# Design review: a minibinder for a Burkholderiales nucleotidyl transferase domain

The binder covers a surface made of a helix, a neighbouring strand and a short helical turn, where charged side chains surround a tryptophan and a tyrosine. The target is a polymerase nucleotidyl transferase domain-containing protein from Burkholderiales.

Target sequence: MHASLARRLPEIAALCKQYGVAHLELFGSATTPDFQPTTSDYDFLVELDAQAPGSRARRWTELADALESLLGRPVDLVNPRYIRNPYFLEAVNRSRTVVYDRQASQAAG

Starting design, a helical minibinder of 73 residues: SPAERERLARRRIYALALAADDGADEPDPVIMQAMIDLDLTPEEVLRIMREDGREPEEHRRVFRAAFRKLRAQ

Predicted complex (target, then binder):
Amino acid sequence: MHASLARRLPEIAALCKQYGVAHLELFGSATTPDFQPTTSDYDFLVELDAQAPGSRARRWTELADALESLLGRPVDLVNPRYIRNPYFLEAVNRSRTVVYDRQASQAAG
Amino acid sequence: SPAERERLARRRIYALALAADDGADEPDPVIMQAMIDLDLTPEEVLRIMREDGREPEEHRRVFRAAFRKLRAQ
């Protein structure tokens, strides 16, 4: 994980708590040596907690906006349950890295 | 920018579908206003749905209501 993102992990976790994220993973260029912190986009796999308050639709859009504001770069959110292209799924699976997990966060605190 | 508008449009269209998956039978007013503010047309929404591999009939009630609101602008 690039240091510019690693520095932001506490703030990302706070957003995940705020918007009821169950699981968040980084994938794509941000997991590779080709990542450029000032020009690259961030790609996240997101699973929202269905039991958390508020509509998943609003939490999805608000989380995306908040992550862009925090990171200063474009953000794409992908629901892993909607990945239909098997070649894309394979590429995602090779690079996906956990950033936040609600149960791990709850156990720690 | 056109790239930013495109990204924001995809985000909102996905959110309408997500709400419909959760049982909504009307487009969420906040999400709908965001689409109106982007000046989206029904044709653009259908194009994006097609590019994402969605059937045009997916969540038909919600998207037909959204199209009526977009055409009224």

None of these binders has been made or assayed; structures and binding effects alike are computed. Each step mutates the working design, the best so far, and is compared with it. Target residues are labelled as such, and all others belong to the binder.

## 1. R11N

R11, in helix 1, lies against target T61 and A64, forms salt bridges with target D65 and E68, and hydrogen-bonds to the backbone of target V75. With asparagine there, predicted affinity decreases sharply, and R11 stays. The binder can no longer be placed reliably. Asparagine is probably too short to span this site, and it has no charge to pair with the acids.

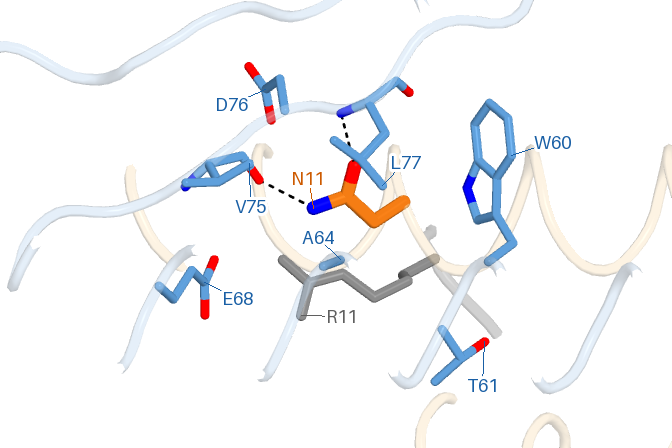
R11N near target T61, A64, E68 and V75, with the old side chain gray, the new one orange and target residues blue. Only one of the repeated predictions is pictured each time, with dashes for its possible hydrogen bonds; the text goes by what most predictions agree on, which may be fewer bonds.

## 2. R7F and R11L

Two helix 1 arginines become hydrophobic: R11, with its salt bridges and backbone bond, and R7, which pairs with target E68 and rests on target P74. The result is a large decrease in predicted affinity, and neither mutation is kept. No trustworthy binding mode emerges. Nonpolar groups probably leave the target's acids without partners, though the cost of R7F cannot be separated out.

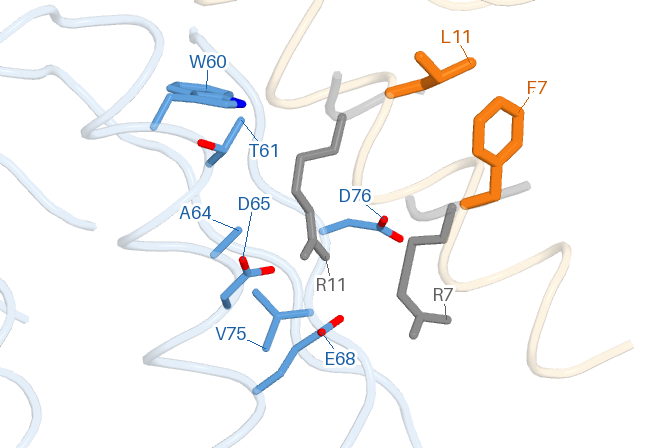
R7F and R11L, laid onto the earlier design's pose, near target A64, D65, E68 and V75.

## 3. D21E

D21, further along helix 1, hydrogen-bonds to target Y82, and glutamate lengthens it by one carbon. Predicted affinity increases, so D21E enters the working design. E21 keeps the hydrogen bond and adds a salt bridge to target R56, while the backbone of G53 gains a bond to target R84. The extra reach likely lets the carboxylate serve both its neighbours.

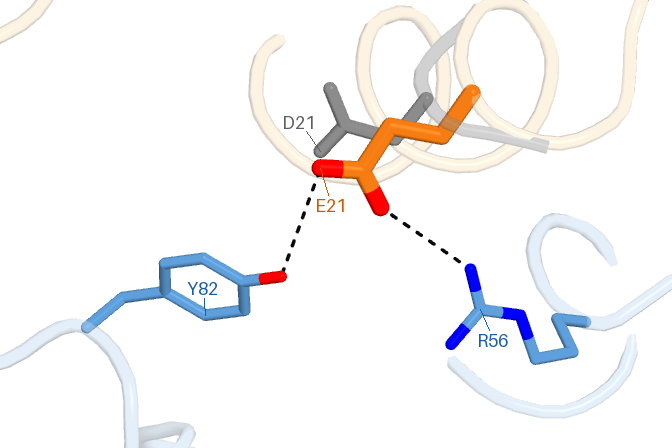
D21E beside target R56 and Y82.

## 4. D52L and R60A

D52, in helix 3, only grazes target R84, and R60, in helix 4, makes no lasting contact with the target. Together the mutations increase predicted affinity, and both are carried forward. L52 just brushes target Y82, and A60 stays out of the interface. Elsewhere, R10 pairs with target D76, R7 meets target V75, and I31 leaves target A57. The mutated residues' own contacts do not explain the gain, and neither can be credited alone.

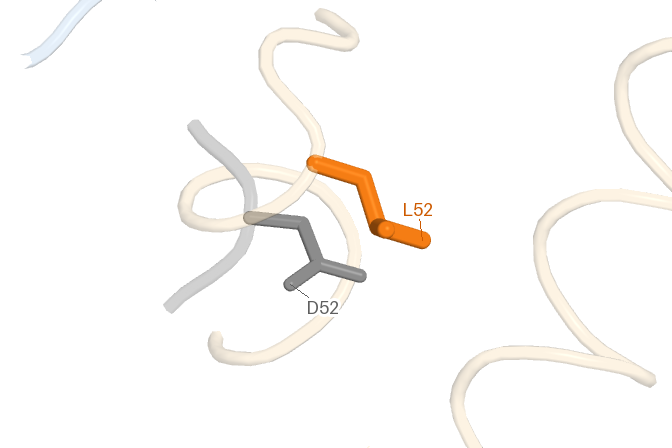
D52L, with no target residue close enough to be drawn.

## 5. E21R and R54Q

E21 links target R56 and Y82, while R54, in the loop after helix 3, lies against that tyrosine and hydrogen-bonds to it. Predicted affinity decreases with this pair, leaving the working design as it is. R21 touches target Y82 without the earlier polar bonds, and Q54 hardly reaches it. A positive charge near target R56 is a plausible cause, although either mutation could contribute.

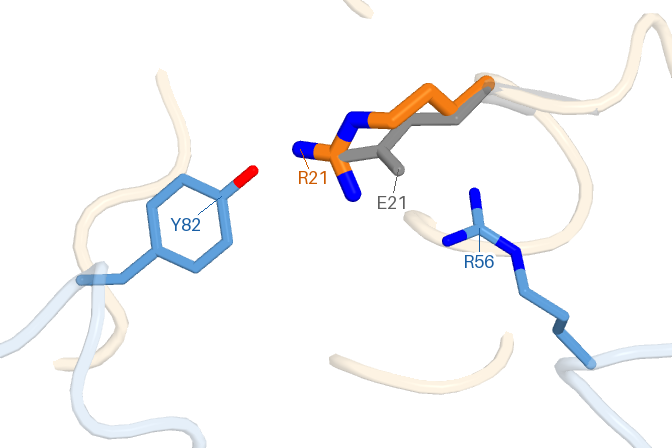
E21R beside target R56 and Y82.

## 6. G53Q

G53 sits in the same loop, its backbone hydrogen-bonded to target R84. Glutamine decreases predicted affinity and is set aside. Q53 leans on target R84 and N85, but the backbone bond disappears. Glycine may permit a loop shape that other residues adopt less easily.

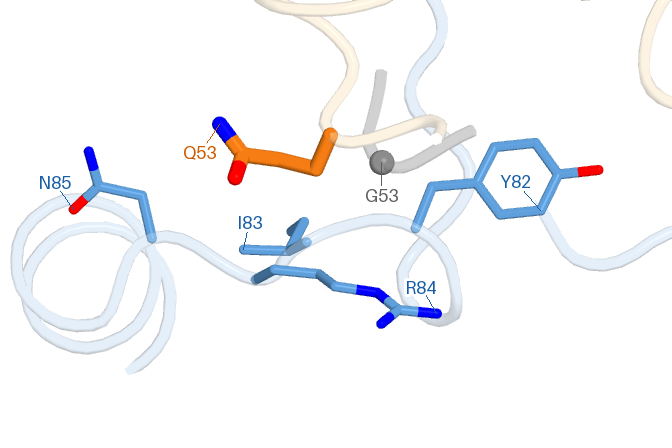
G53Q near target Y82, I83, R84 and N85.

## 7. A3R and Y14R

Both positions are in helix 1. A3 has no stable target partner, whereas Y14 lies against target W60 and N79 and hydrogen-bonds to the latter. Predicted affinity is essentially unchanged, and the pair is not adopted. R3 finds no partner either. R14 contacts target W60 and V78, forms a salt bridge with target D76 and bonds to the backbone of target L77. Meanwhile R7 loses its contacts with target V75 and D76, so gains and losses may balance.

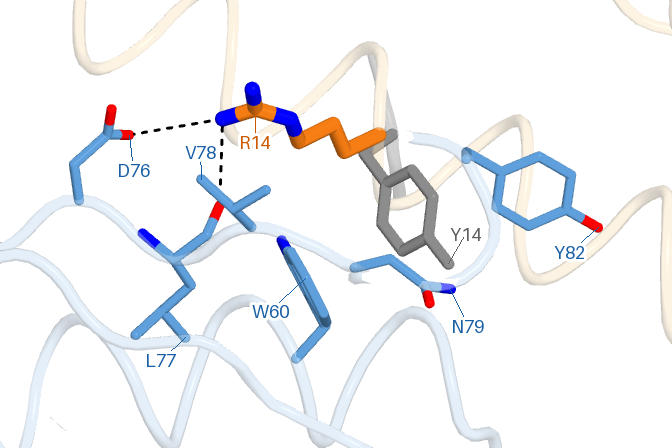
Y14R among target W60, D76, L77, V78 and N79.

## 8. Y14R

Arginine again replaces the tyrosine that touches target W60 and N79, this time with A3 intact. Predicted affinity decreases, so Y14 remains. R14 makes the same contacts as in step 7, but R10 loses its salt bridge to target D76. The arginines may compete for that acid, and an aromatic ring may suit target W60 better. The comparison suggests that A3R offsets the cost, though no direct contact shows how.

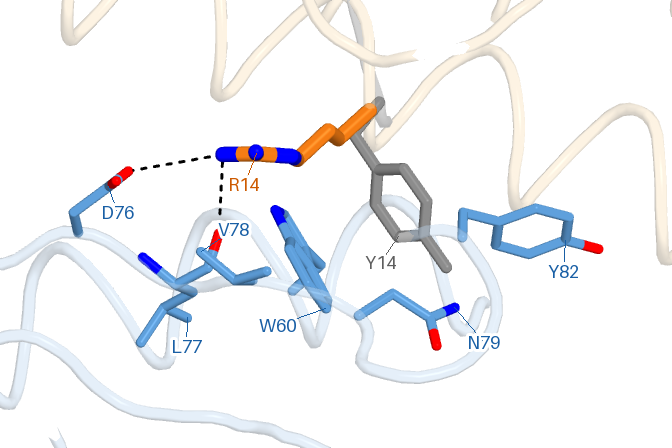
Y14R as a single mutation, near target W60, D76, L77 and V78.

## 9. R11M

Methionine puts a long, uncharged chain in place of the arginine that engages target D65, E68 and the V75 backbone. Predicted affinity decreases steeply, and the mutation is dropped. M11 retains only the contact with target A64. Taken with the asparagine and leucine variants, this suggests that the site needs arginine's charged, hydrogen-bonding tip as well as its length.

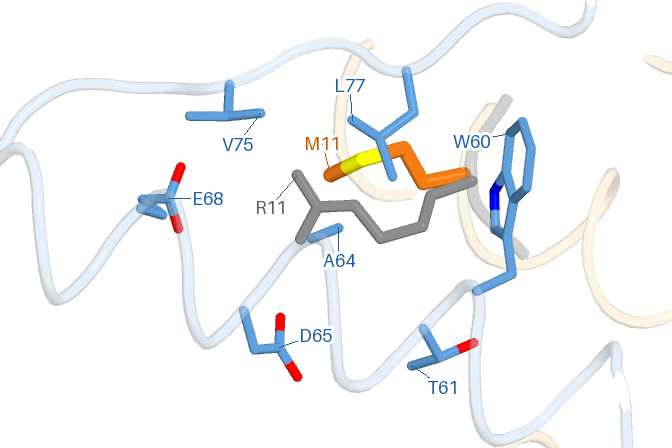
R11M facing target A64, D65, E68 and V75.

## 10. E21L and G53Q

Leucine replaces the glutamate linking target R56 and Y82, and glutamine replaces the glycine bonded to target R84. A large decrease in predicted affinity follows, and neither is retained. The binder shifts on the target, with L21 resting on target Y82 and Q53 making no lasting contact. The drop exceeds that of G53Q alone, which points to an added cost from losing E21's polar bonds.

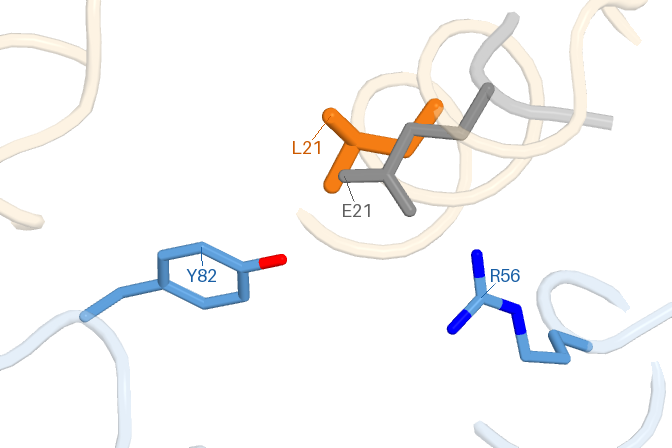
E21L beside target R56 and Y82.

## 11. G53P

Proline takes the loop position whose backbone bonds to target R84. It decreases predicted affinity greatly, so G53 stays. The modelled complex is too uncertain for contacts to be read. Proline's ring restricts the backbone much more than glutamine does, which fits the idea that this loop depends on glycine's freedom.

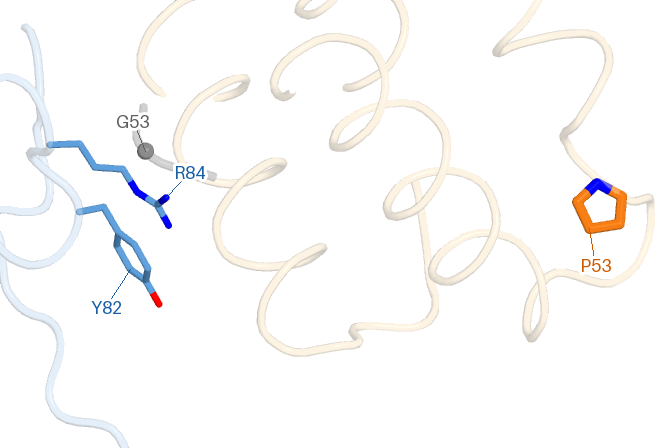
G53P, laid onto the earlier design's pose, near target Y82 and R84.

## 12. R54I

The loop arginine that lies against target Y82 and hydrogen-bonds to it becomes a branched hydrophobic residue. Predicted affinity increases sharply, and R54I joins the working design. I54 stays against the tyrosine without the hydrogen bond. A17 now touches that ring too, E21 meets target R81, and Y14 reaches target V78 while losing its hydrogen bond to target N79. Nonpolar cover probably suits the ring, and removing a positive charge near target R81 and R84 may also help.

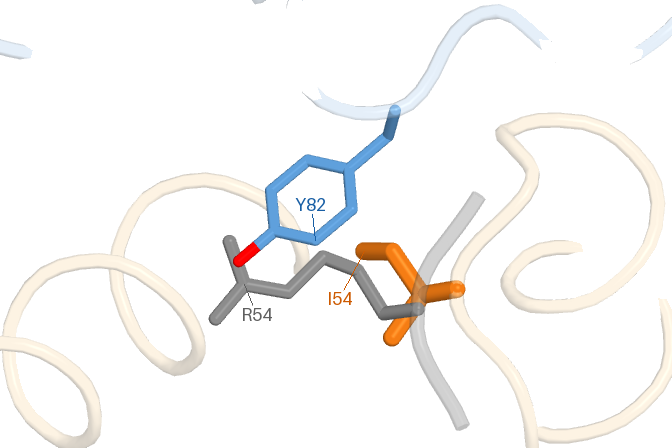
R54I against target Y82.

## 13. V30W

V30, in helix 2, rests on target R58. Predicted affinity holds about level with the much larger tryptophan, and valine is kept. W30 spreads across target A57, R58 and T61, but D28 loses its salt bridge to target R58 and I31 leaves target A57. The added bulk seems to trade one set of contacts for another.

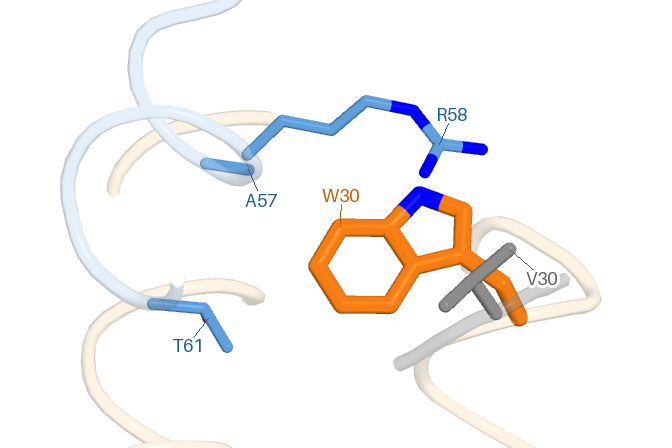
V30W over target A57, R58 and T61.

## 14. E21D and E58L

E21 now pairs with target R56 and R81 and hydrogen-bonds to target Y82. E58, in the loop, also pairs with target R81 and touches the tyrosine. Mutating both decreases predicted affinity by a wide margin, and the working design stands. D21 keeps only the bridge to target R56, L58 has no stable partner, and I54 and H59 lose their contacts with target Y82. The grip around the tyrosine appears to loosen. Step 3 suggests that the shorter acid contributes, but the shares are unresolved.

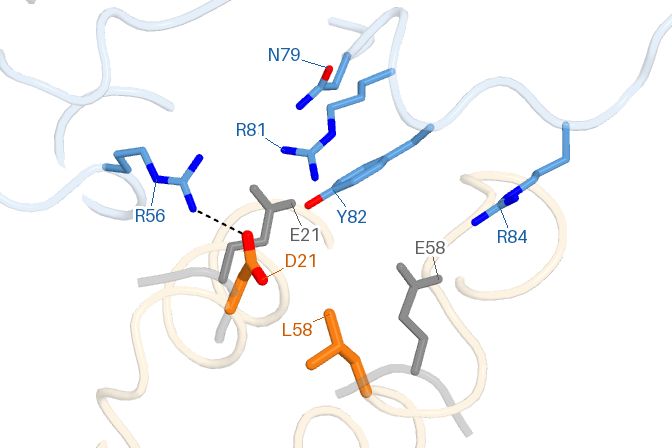
E21D and E58L near target R56, R81 and Y82.

## 15. I31V

I31, in helix 2, touches target A57, and valine trims it by one carbon. There is no appreciable change in predicted affinity, and I31 is retained. V31 no longer reaches the target consistently, so this contact probably contributes little.

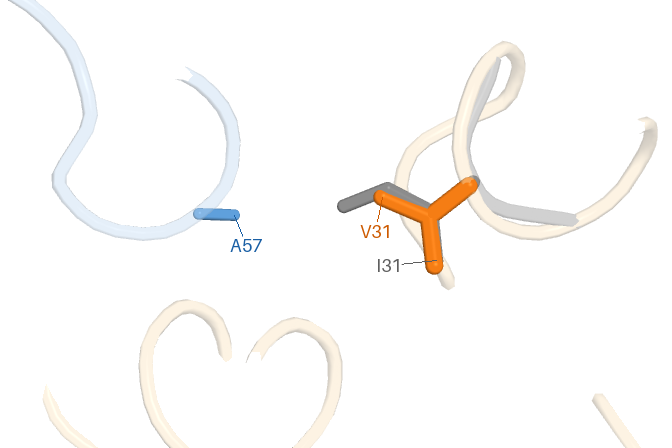
I31V beside target A57.

## 16. E58A

Alanine removes the loop carboxylate that pairs with target R81 beside target Y82. Predicted affinity stays about the same, and the mutation is not taken up. A58 makes neither contact, while the rest of the interface holds. Losing E58's contacts is therefore unlikely to explain step 14 by itself; E21D, the leucine or their combination is a likelier cause.

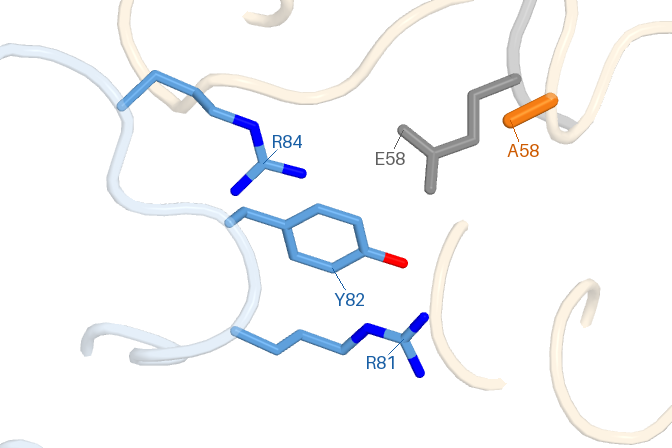
E58A near target R81, Y82 and R84.

## 17. I54M

A flexible methionine replaces the isoleucine covering target Y82. The swap leaves predicted affinity about where it was, so I54 stays. M54 covers the same ring, suggesting that hydrophobic character matters more here than exact shape. E58 loses its bridge to target R81, again at no evident cost.

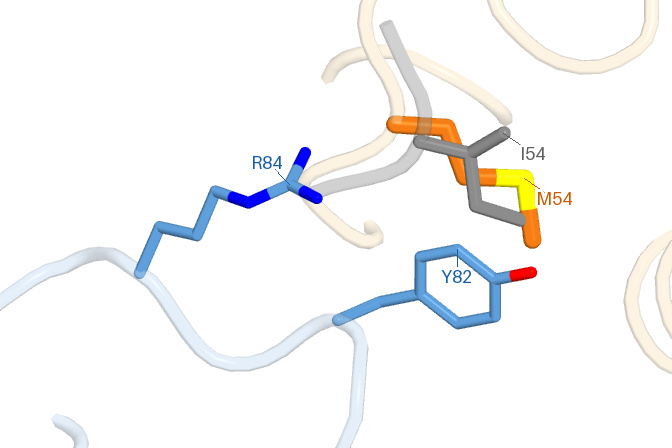
I54M near target Y82 and R84.

## 18. A19R

A19, in helix 1, makes only glancing contact with target A57. Arginine has little effect on predicted affinity and is not carried forward. R19 likewise only skims that residue, so its long side chain probably points toward solvent.

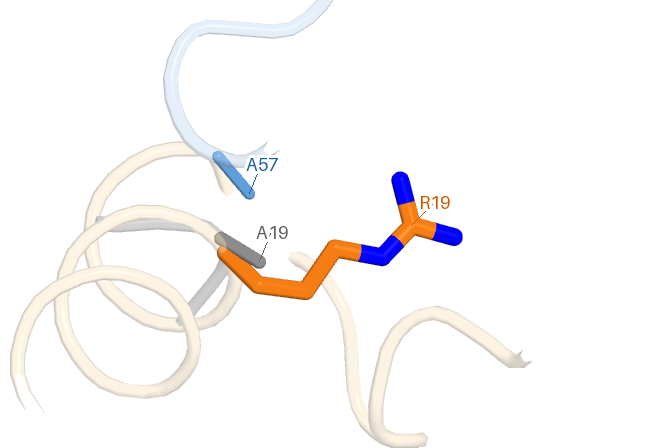
A19R beside target A57.

## The final design and what the target favors

The best design overall comes from step 12 and carries D21E, D52L, R54I and R60A. Its predicted affinity is far above that of the start, and its interface is modelled with confidence.

Final sequence: SPAERERLARRRIYALALAAEDGADEPDPVIMQAMIDLDLTPEEVLRIMRELGIEPEEHARVFRAAFRKLRAQ

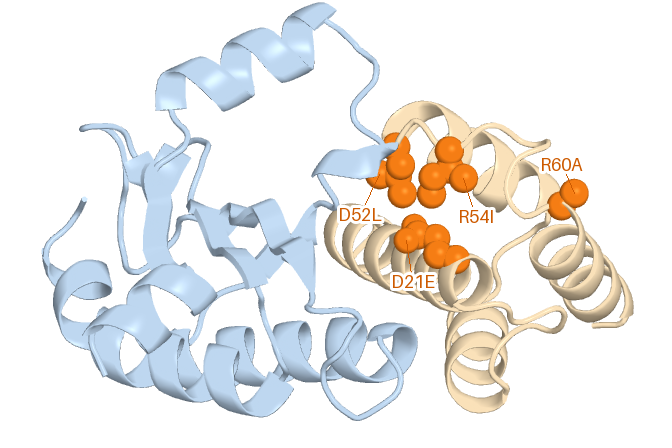
The final complex, with the target pale blue, the binder pale orange and side chains that differ from the start as orange spheres.

The predictions favor a first helix that matches the target's charges along its length. Arginine at position 11 meets target D65, E68 and the V75 backbone, with R7 and R10 adding salt bridges nearby. Tyrosine is preferred to arginine at 14, against target W60. At 21, glutamate has the charge and reach for target R56, R81 and Y82.

In the loop, they favor glycine at 53 and a hydrophobic residue, isoleucine or methionine, at 54 against target Y82. L52 and A60 are supported only as a pair. Positions 19, 30, 31 and 58 tolerate the single mutations tried, without gain. The changes they disfavor are uncharged residues at 11, shorter, nonpolar or positive side chains at 21, and glutamine or especially proline at 53.